Mutating a minibinder against bacterial peptide deformylase

The target was bacterial peptide deformylase.

Target sequence: MSVILPVAQRGEEILKIKAAAVAHGEFNSEWLLQLASAMHATMLERNGVGIAAPQVYISKRVIIVASRANPRYPDAPEMDPVVMVNPEVLEFSQETCFGEEGCLSVPNERGEVERAQAVKVRYHTLQGEVVETNFEGFPARIVQHEVDHLDGVLFVDRLSA

Starting binder: NLKELEKILKLQLMIFFPELSSKEIKELVKKFKEVGGTEEDLKKFVSSLDYEIMSKFVEKLKKIR

Structure prediction before any mutation:
């Protein structure tokens, strides 16, 4: 039985603060595993391609990146879902691209946002294994979007005037 | 809805108070409901995300026996 969580909406304080890191002793903890499972289910229920823990009222640095075609993003390229704990973008490509973004926390707005075309990310798995990997295109956009949530930044804060 | 907000409260209690057992957390949530916690009240509480506020809440509910 999937646990679906409420999604915080633009204007709520939780979306404006910097999320705390998951302590190394908390890998594989009951709360971390339950959080990740609930985030994933919530994202799928809402046809999301990513989600950050602050969006479900948990101010911890946990995100899910899961590009997949769905009604909200019919052209999204397929990838296996990735749960990232304490993600860090180590490198941003100099090349950028504009792309349309929406957010589960900003349900009536979409906009064009400039993002790096590619990123190098370091993160921990739920089990605490350190991973470094590269993302390009739409998955890279999702990573940058979700990491912004961890720093209290919404895509609407990045819209060009 | 109230059911979804209760799940958030349980997660927050687990995070802020790792010393509490699952049974103790369930009891604290039950006590919140017994003191007339509405959906709006719970929403305000979980949205605060302040350890000090959560600590006062937990201490207050423990005294309700």

All structures and binding changes here are computational predictions, not experimental observations.

The first design was I8V/D41E. Binder I8, in helix 1, rested against target L5 and P6, while D41, in helix 3, had no stable contact. Predicted binding went up versus the starting binder, making this the reference. V8 kept both contacts and E41 stayed off the target. Elsewhere, binder E4 reached target I4 and binder S22 hydrogen-bonded to target E30. The smaller valine may have let the helix settle better, but the two mutations weren't separated.

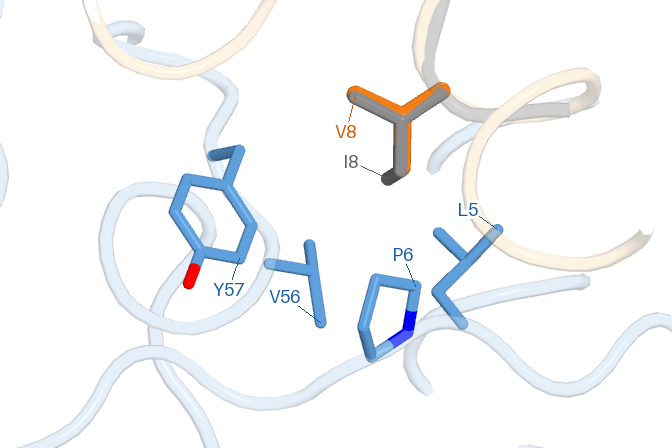
I8V near target L5, P6, V56 and Y57, with the old side chain gray, the new one orange and target residues blue. Each close-up shows one of several predicted models, with close polar atoms joined by dashes; only those that persist from model to model count as bonds in the text.

Next came V46F in helix 3, where the valine only grazed target Y57. With V46F, the binder was predicted to grip the target better, and this became the reference. F46 lay against Y57, and binder Q12 picked up target I58. Binder V8 lost target L5, the S22 hydrogen bond disappeared, and binder K43 lost a salt bridge to target E12. Presumably a broad aromatic ring against the tyrosine was worth more than those losses.

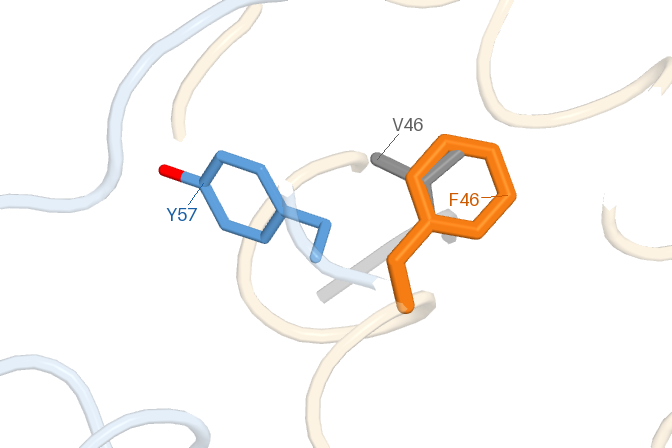
V46F beside target Y57.

E4S/V8M changed two helix 1 residues: E4 lay along target I4, L5 and P6, and V8 touched target P6 and Y57. My read on the prediction was a large loss in affinity. S4 traded its nonpolar contacts for a hydrogen bond to the target I4 backbone, M8 kept valine's partners, and binder L11 lost target I58. Serine may have covered too little surface, or methionine may have crowded the helix.

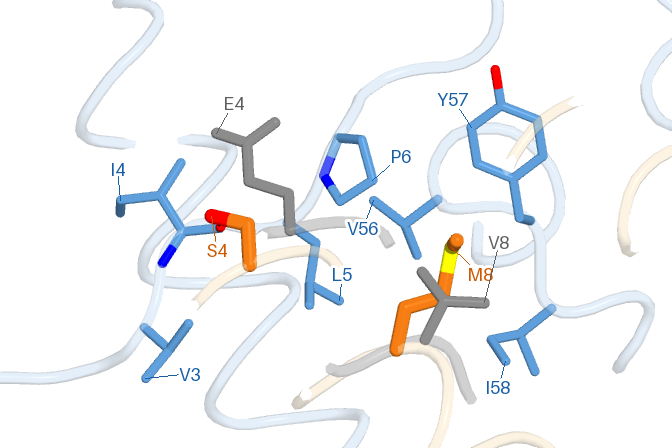
V8M and E4S near target V3, I4, L5, P6, V56, Y57 and I58.

L5H replaced a helix 1 leucine that just brushed target P6. Computed binding went down versus the reference. H5 actually made fuller contact with P6, so the contacts don't explain the drop. Histidine is more polar than leucine and less inclined to form a helix, and either could have mattered.

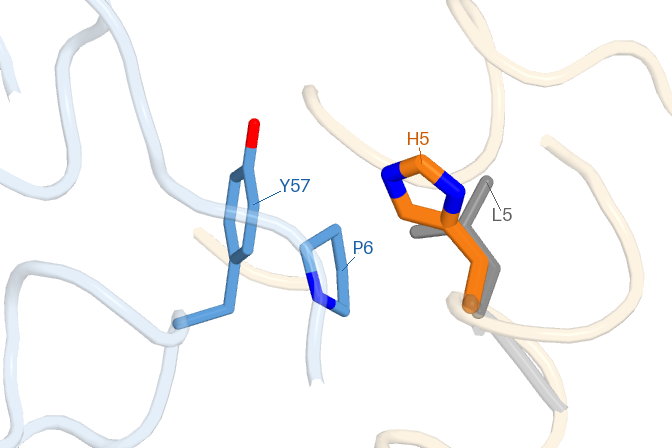
L5H near target P6 and Y57.

Further along helix 1, M14N replaced a methionine lying across target E30, W31 and Q34. With this mutation, the modelled grip was weaker. N14 hydrogen-bonded to Q34 but no longer covered E30 or W31. Binder K7 gained a hydrogen bond to the target I4 backbone, while binder E4 lost target L5. Exposed hydrogen bonds compete with water, so they probably couldn't repay the loss of a greasy side chain against tryptophan.

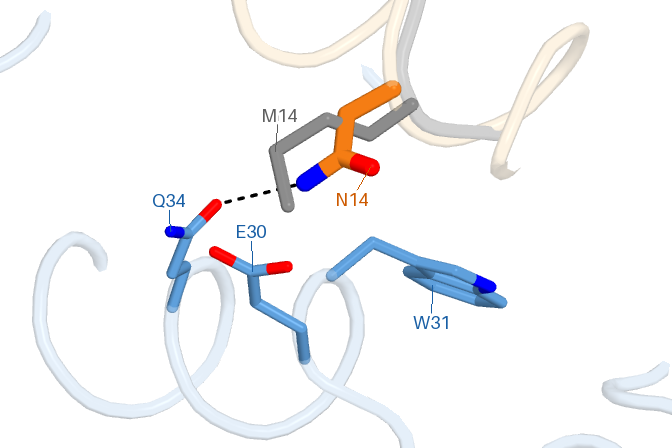
M14N near target E30, W31 and Q34.

E4D/F46M altered the glutamate along target I4, L5 and P6 and the phenylalanine against target Y57. The prediction pointed to a big drop in affinity. The shorter D4 reached only P6, and M46 merely skimmed target I14 and Y57. Binder L49 gained target S59, but binder Q12 lost target I58. Both mutated sites had thinner contacts, so either could have been responsible.

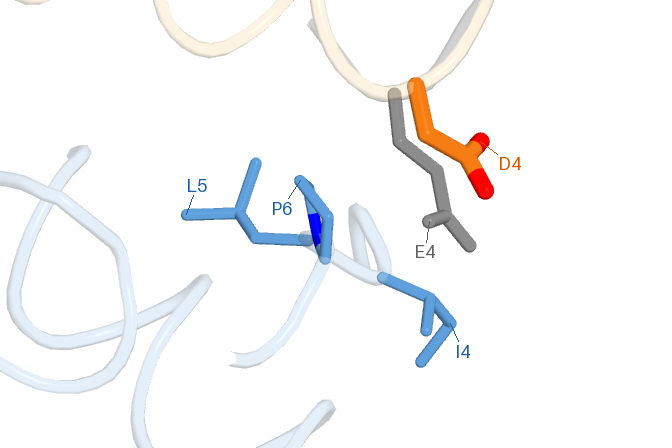
E4D near target I4, L5 and P6.

K43S/F46Y changed two helix 3 residues that both leaned on target Y57. Predicted binding fell far below the reference. The complex had no reliable placement, so there were no new contacts to interpret. Serine lacks lysine's long carbon chain, and tyrosine adds a hydroxyl that needs water or a partner. Either might have disturbed the fit around Y57.

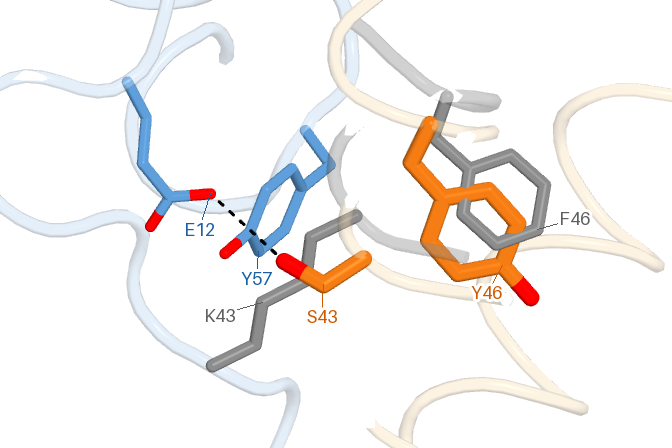
F46Y and K43S near target E12 and Y57.

In E4V/L11Y, the original E4 ran along target I4, L5 and P6, and L11 nestled among target Q34, L35 and I58. This binder was expected to hold the target much less well. Its position on the target was uncertain too. Tyrosine may have been too bulky for the leucine's niche, though a short, branched valine at position 4 could also have hurt.

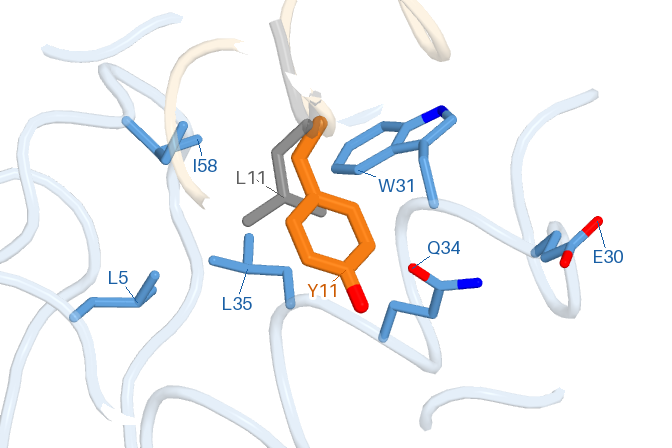
L11Y, overlaid on the earlier design's pose, near target L5, E30, W31, Q34, L35 and I58.

E4Q/K7W paired that same glutamate, against target I4, L5 and P6, with the lysine touching target V3. I read the prediction as a gain in affinity, and this design became the reference. Q4 and W7 kept exactly the same partners, so no new contact accounted for it. Glutamine preserves glutamate's reach without its charge, and tryptophan offers more nonpolar surface. Either could suit this hydrophobic stretch of the target.

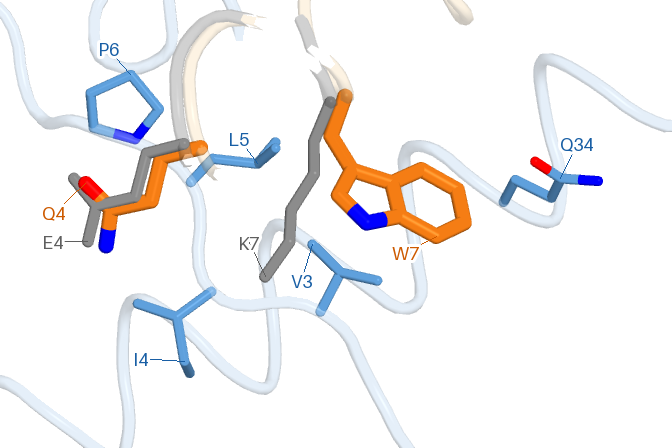
E4Q and K7W near target V3, I4, L5, P6 and Q34.

L5H/K43R replaced the leucine at the edge of target P6 and the lysine against target Y57. Modelled binding dropped sharply versus the new reference. H5 sat against P6 and R43 stayed on Y57, but binder V8 lost Y57 and binder S47 lost target I14. Given its earlier result, I suspected the histidine, although this pair alone couldn't settle it.

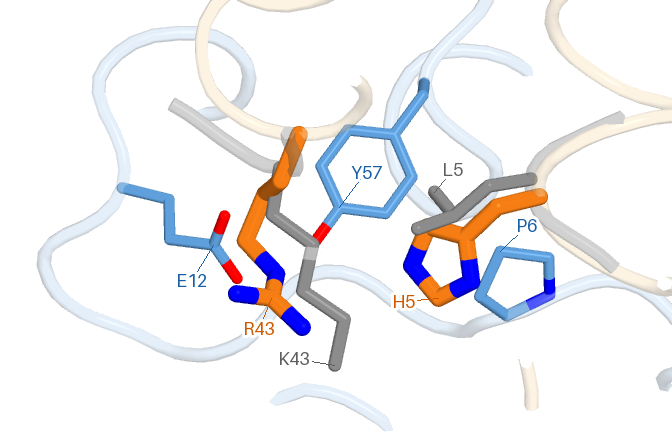
K43R and L5H near target P6, E12 and Y57.

W7A/L49N removed the tryptophan on target V3 and a loop leucine that had no consistent contact at this stage. The predicted grip was about the same, and the reference stayed. A7 still touched V3, and N49 met target I14 and I17. Binder S47 gained backbone hydrogen bonds with target E13 and I14, binder L11 gained target W31, and binder Q12 lost target I58. Either the tryptophan contributed little or the new contacts offset its removal.

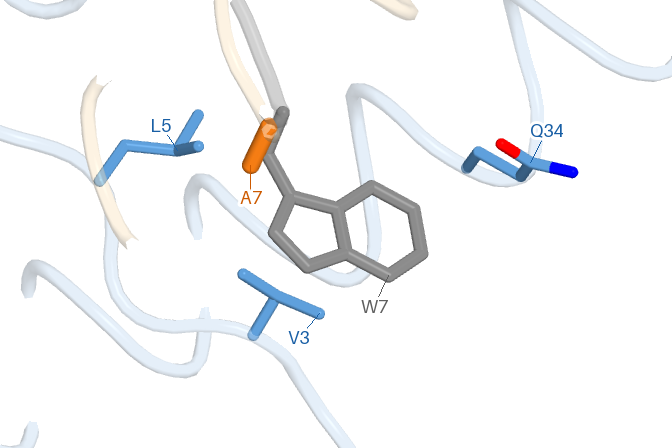
W7A near target V3, L5 and Q34.

F45L changed a helix 3 residue with no lasting target contact. My take on the prediction was a loss in affinity. L45 also stayed off the target. Binder Q4 gained a hydrogen bond to the target I4 backbone, binder L5 reached target Y57, and binder W7 reached target L5, none of which explains a loss. F45 may have supported the binder's own fold.

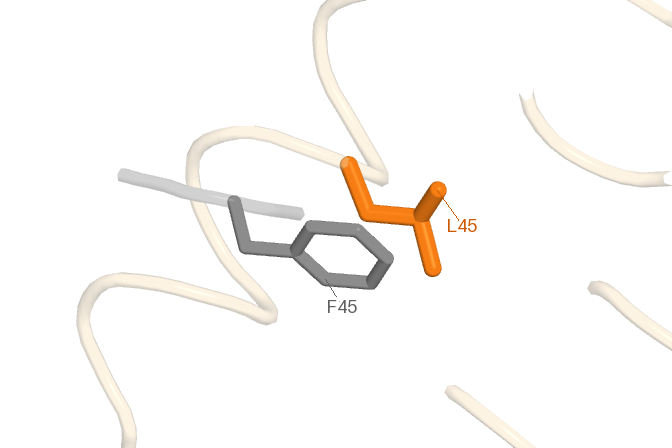
F45L, with no target residue close enough to be drawn.

L5H was then tried alone on the Q4/W7 reference, where the leucine still had only glancing contact with target P6. Computed binding went down steeply. H5 again lay against P6, and binder L49 gained target I17 and S59 while binder S47 lost target I14. Changes so far from the mutation suggest that the binder had shifted on the target.

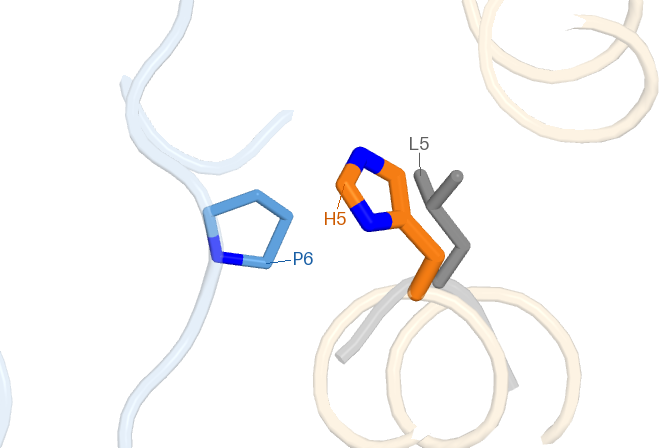
L5H beside target P6.

K10W/F46Q replaced a helix 1 lysine that grazed target Q34 and the phenylalanine on target Y57. With this pair, the binder was predicted to grip far worse. No trustworthy binding arrangement emerged. Losing the aromatic ring was a plausible cause, consistent with the gain from V46F, but the bulky W10 couldn't be ruled out.

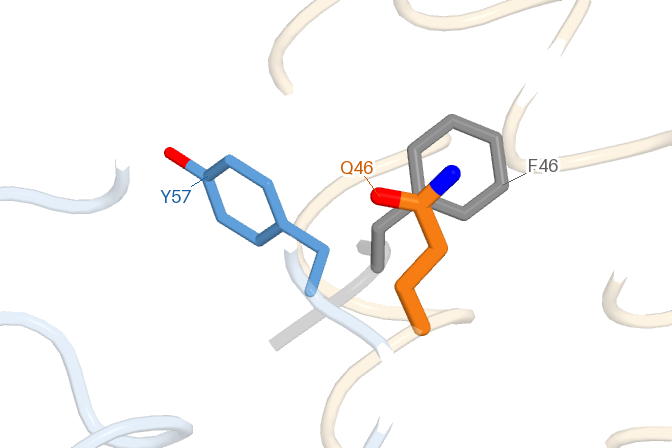
F46Q beside target Y57.

V8N/M14Q changed the valine against target P6 and Y57 and the methionine now against target E30 and W31. The prediction indicated a major loss in affinity. Where the binder would sit was unclear. Both mutations put polar amides where nonpolar side chains had met target rings, which probably made those surfaces less favorable to bury.

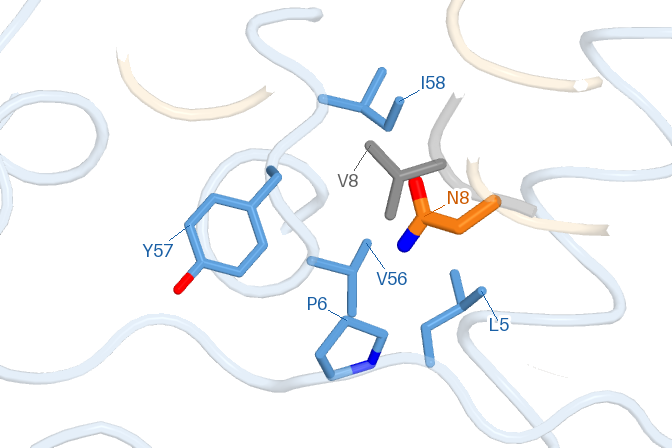
V8N near target L5, P6, V56, Y57 and I58.

L5H/R65Q combined the leucine skimming target P6 with the binder's C-terminal arginine, which had no regular target contact. Predicted binding was far below the reference. Q65 stayed clear and H5 met P6. As with L5H alone, binder L49 gained target I17 and S59 and binder S47 lost target I14, so the histidine was probably enough to explain the result.

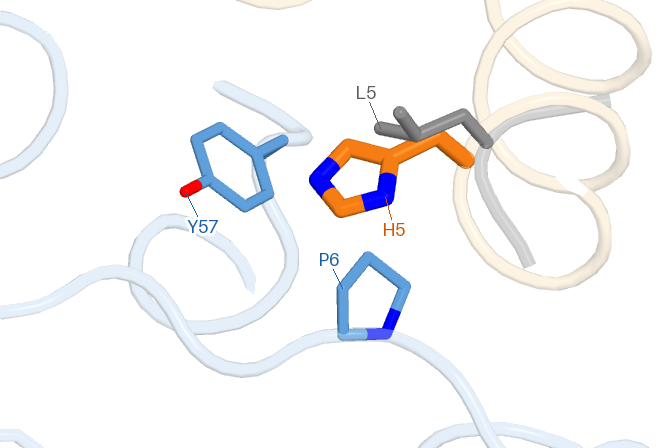
L5H near target P6 and Y57.

K43R by itself replaced the lysine resting on target Y57. The modelled grip was essentially unchanged, so the reference was kept. R43 retained that contact and added hydrogen bonds to Y57 and the target V7 backbone, while binder L11 gained target W31. The bonds may only have repaid the cost of shedding water. This also pointed to histidine as the main problem in L5H/K43R.

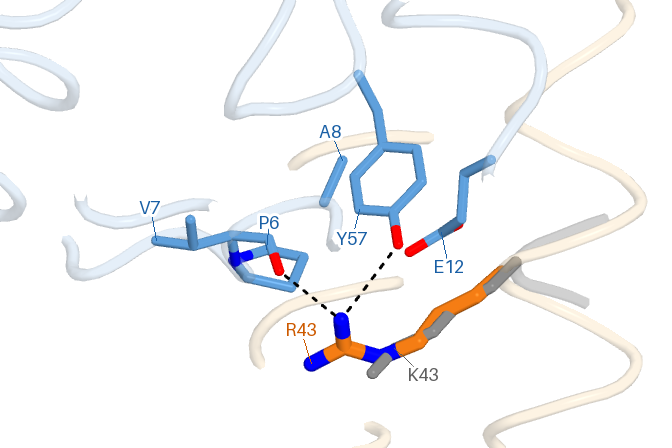
K43R near target P6, V7, A8, E12 and Y57.

K10R/K43I changed the lysines at the fringe of target Q34 and against target Y57. My read here was a large predicted loss in affinity. R10 made no persistent contact, I43 still touched Y57, and binder S47 lost target I14. Position 43 may need a long, flexible, positive side chain near target E12, but the effect of K10R wasn't separated out.

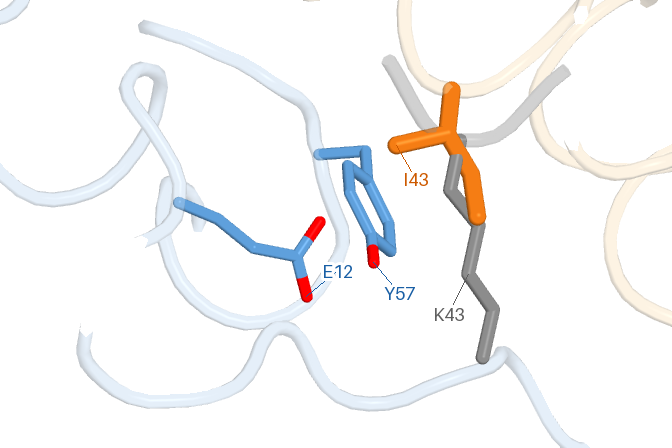
K43I near target E12 and Y57.

The best design overall was the one from E4Q/K7W, which also carried I8V, D41E and V46F. It was predicted to bind far better than the starting binder, with a confidently modelled interface.

Final binder: NLKQLEWVLKLQLMIFFPELSSKEIKELVKKFKEVGGTEEELKKFFSSLDYEIMSKFVEKLKKIR

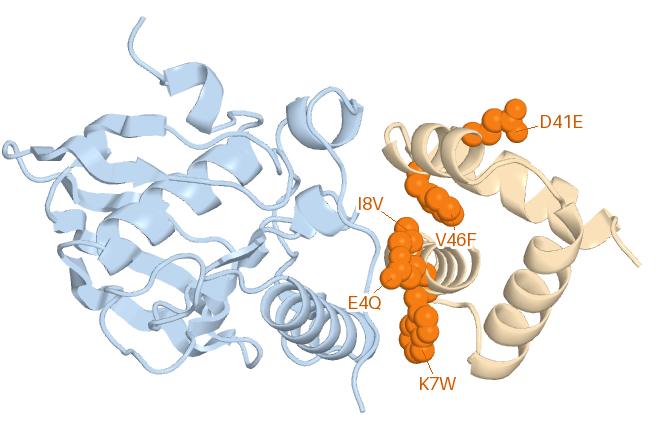
The whole final complex, with the target pale blue, the binder pale orange and side chains that differ from the start as orange spheres.

The predictions favored a largely nonpolar helix 1 face. That meant a side chain with glutamine's reach at binder position 4 along target I4, L5 and P6, and a compact valine at 8 against target P6 and Y57. Binder L11, M14 and I15 covered the target patch around W31, L35 and I58, with M14 the one tested alone. Binder Q12 hydrogen-bonded to the target Y57 backbone but was never mutated. Tryptophan at 7 worked against target V3 without being clearly necessary.

On helix 3, the predictions favored phenylalanine at binder position 46 and lysine or arginine at 43, both against target Y57, with binder S47 touching target I14. They also favored keeping binder L5 and F45, despite little or no direct contact. They argued against histidine at 5, asparagine at 14 and leucine at 45. Less certainly, since these came in pairs, they disfavored short side chains at 4 or 43, methionine or asparagine at 8, tyrosine at 11, and replacing F46. Extra hydrogen bonds did not reliably improve predicted binding.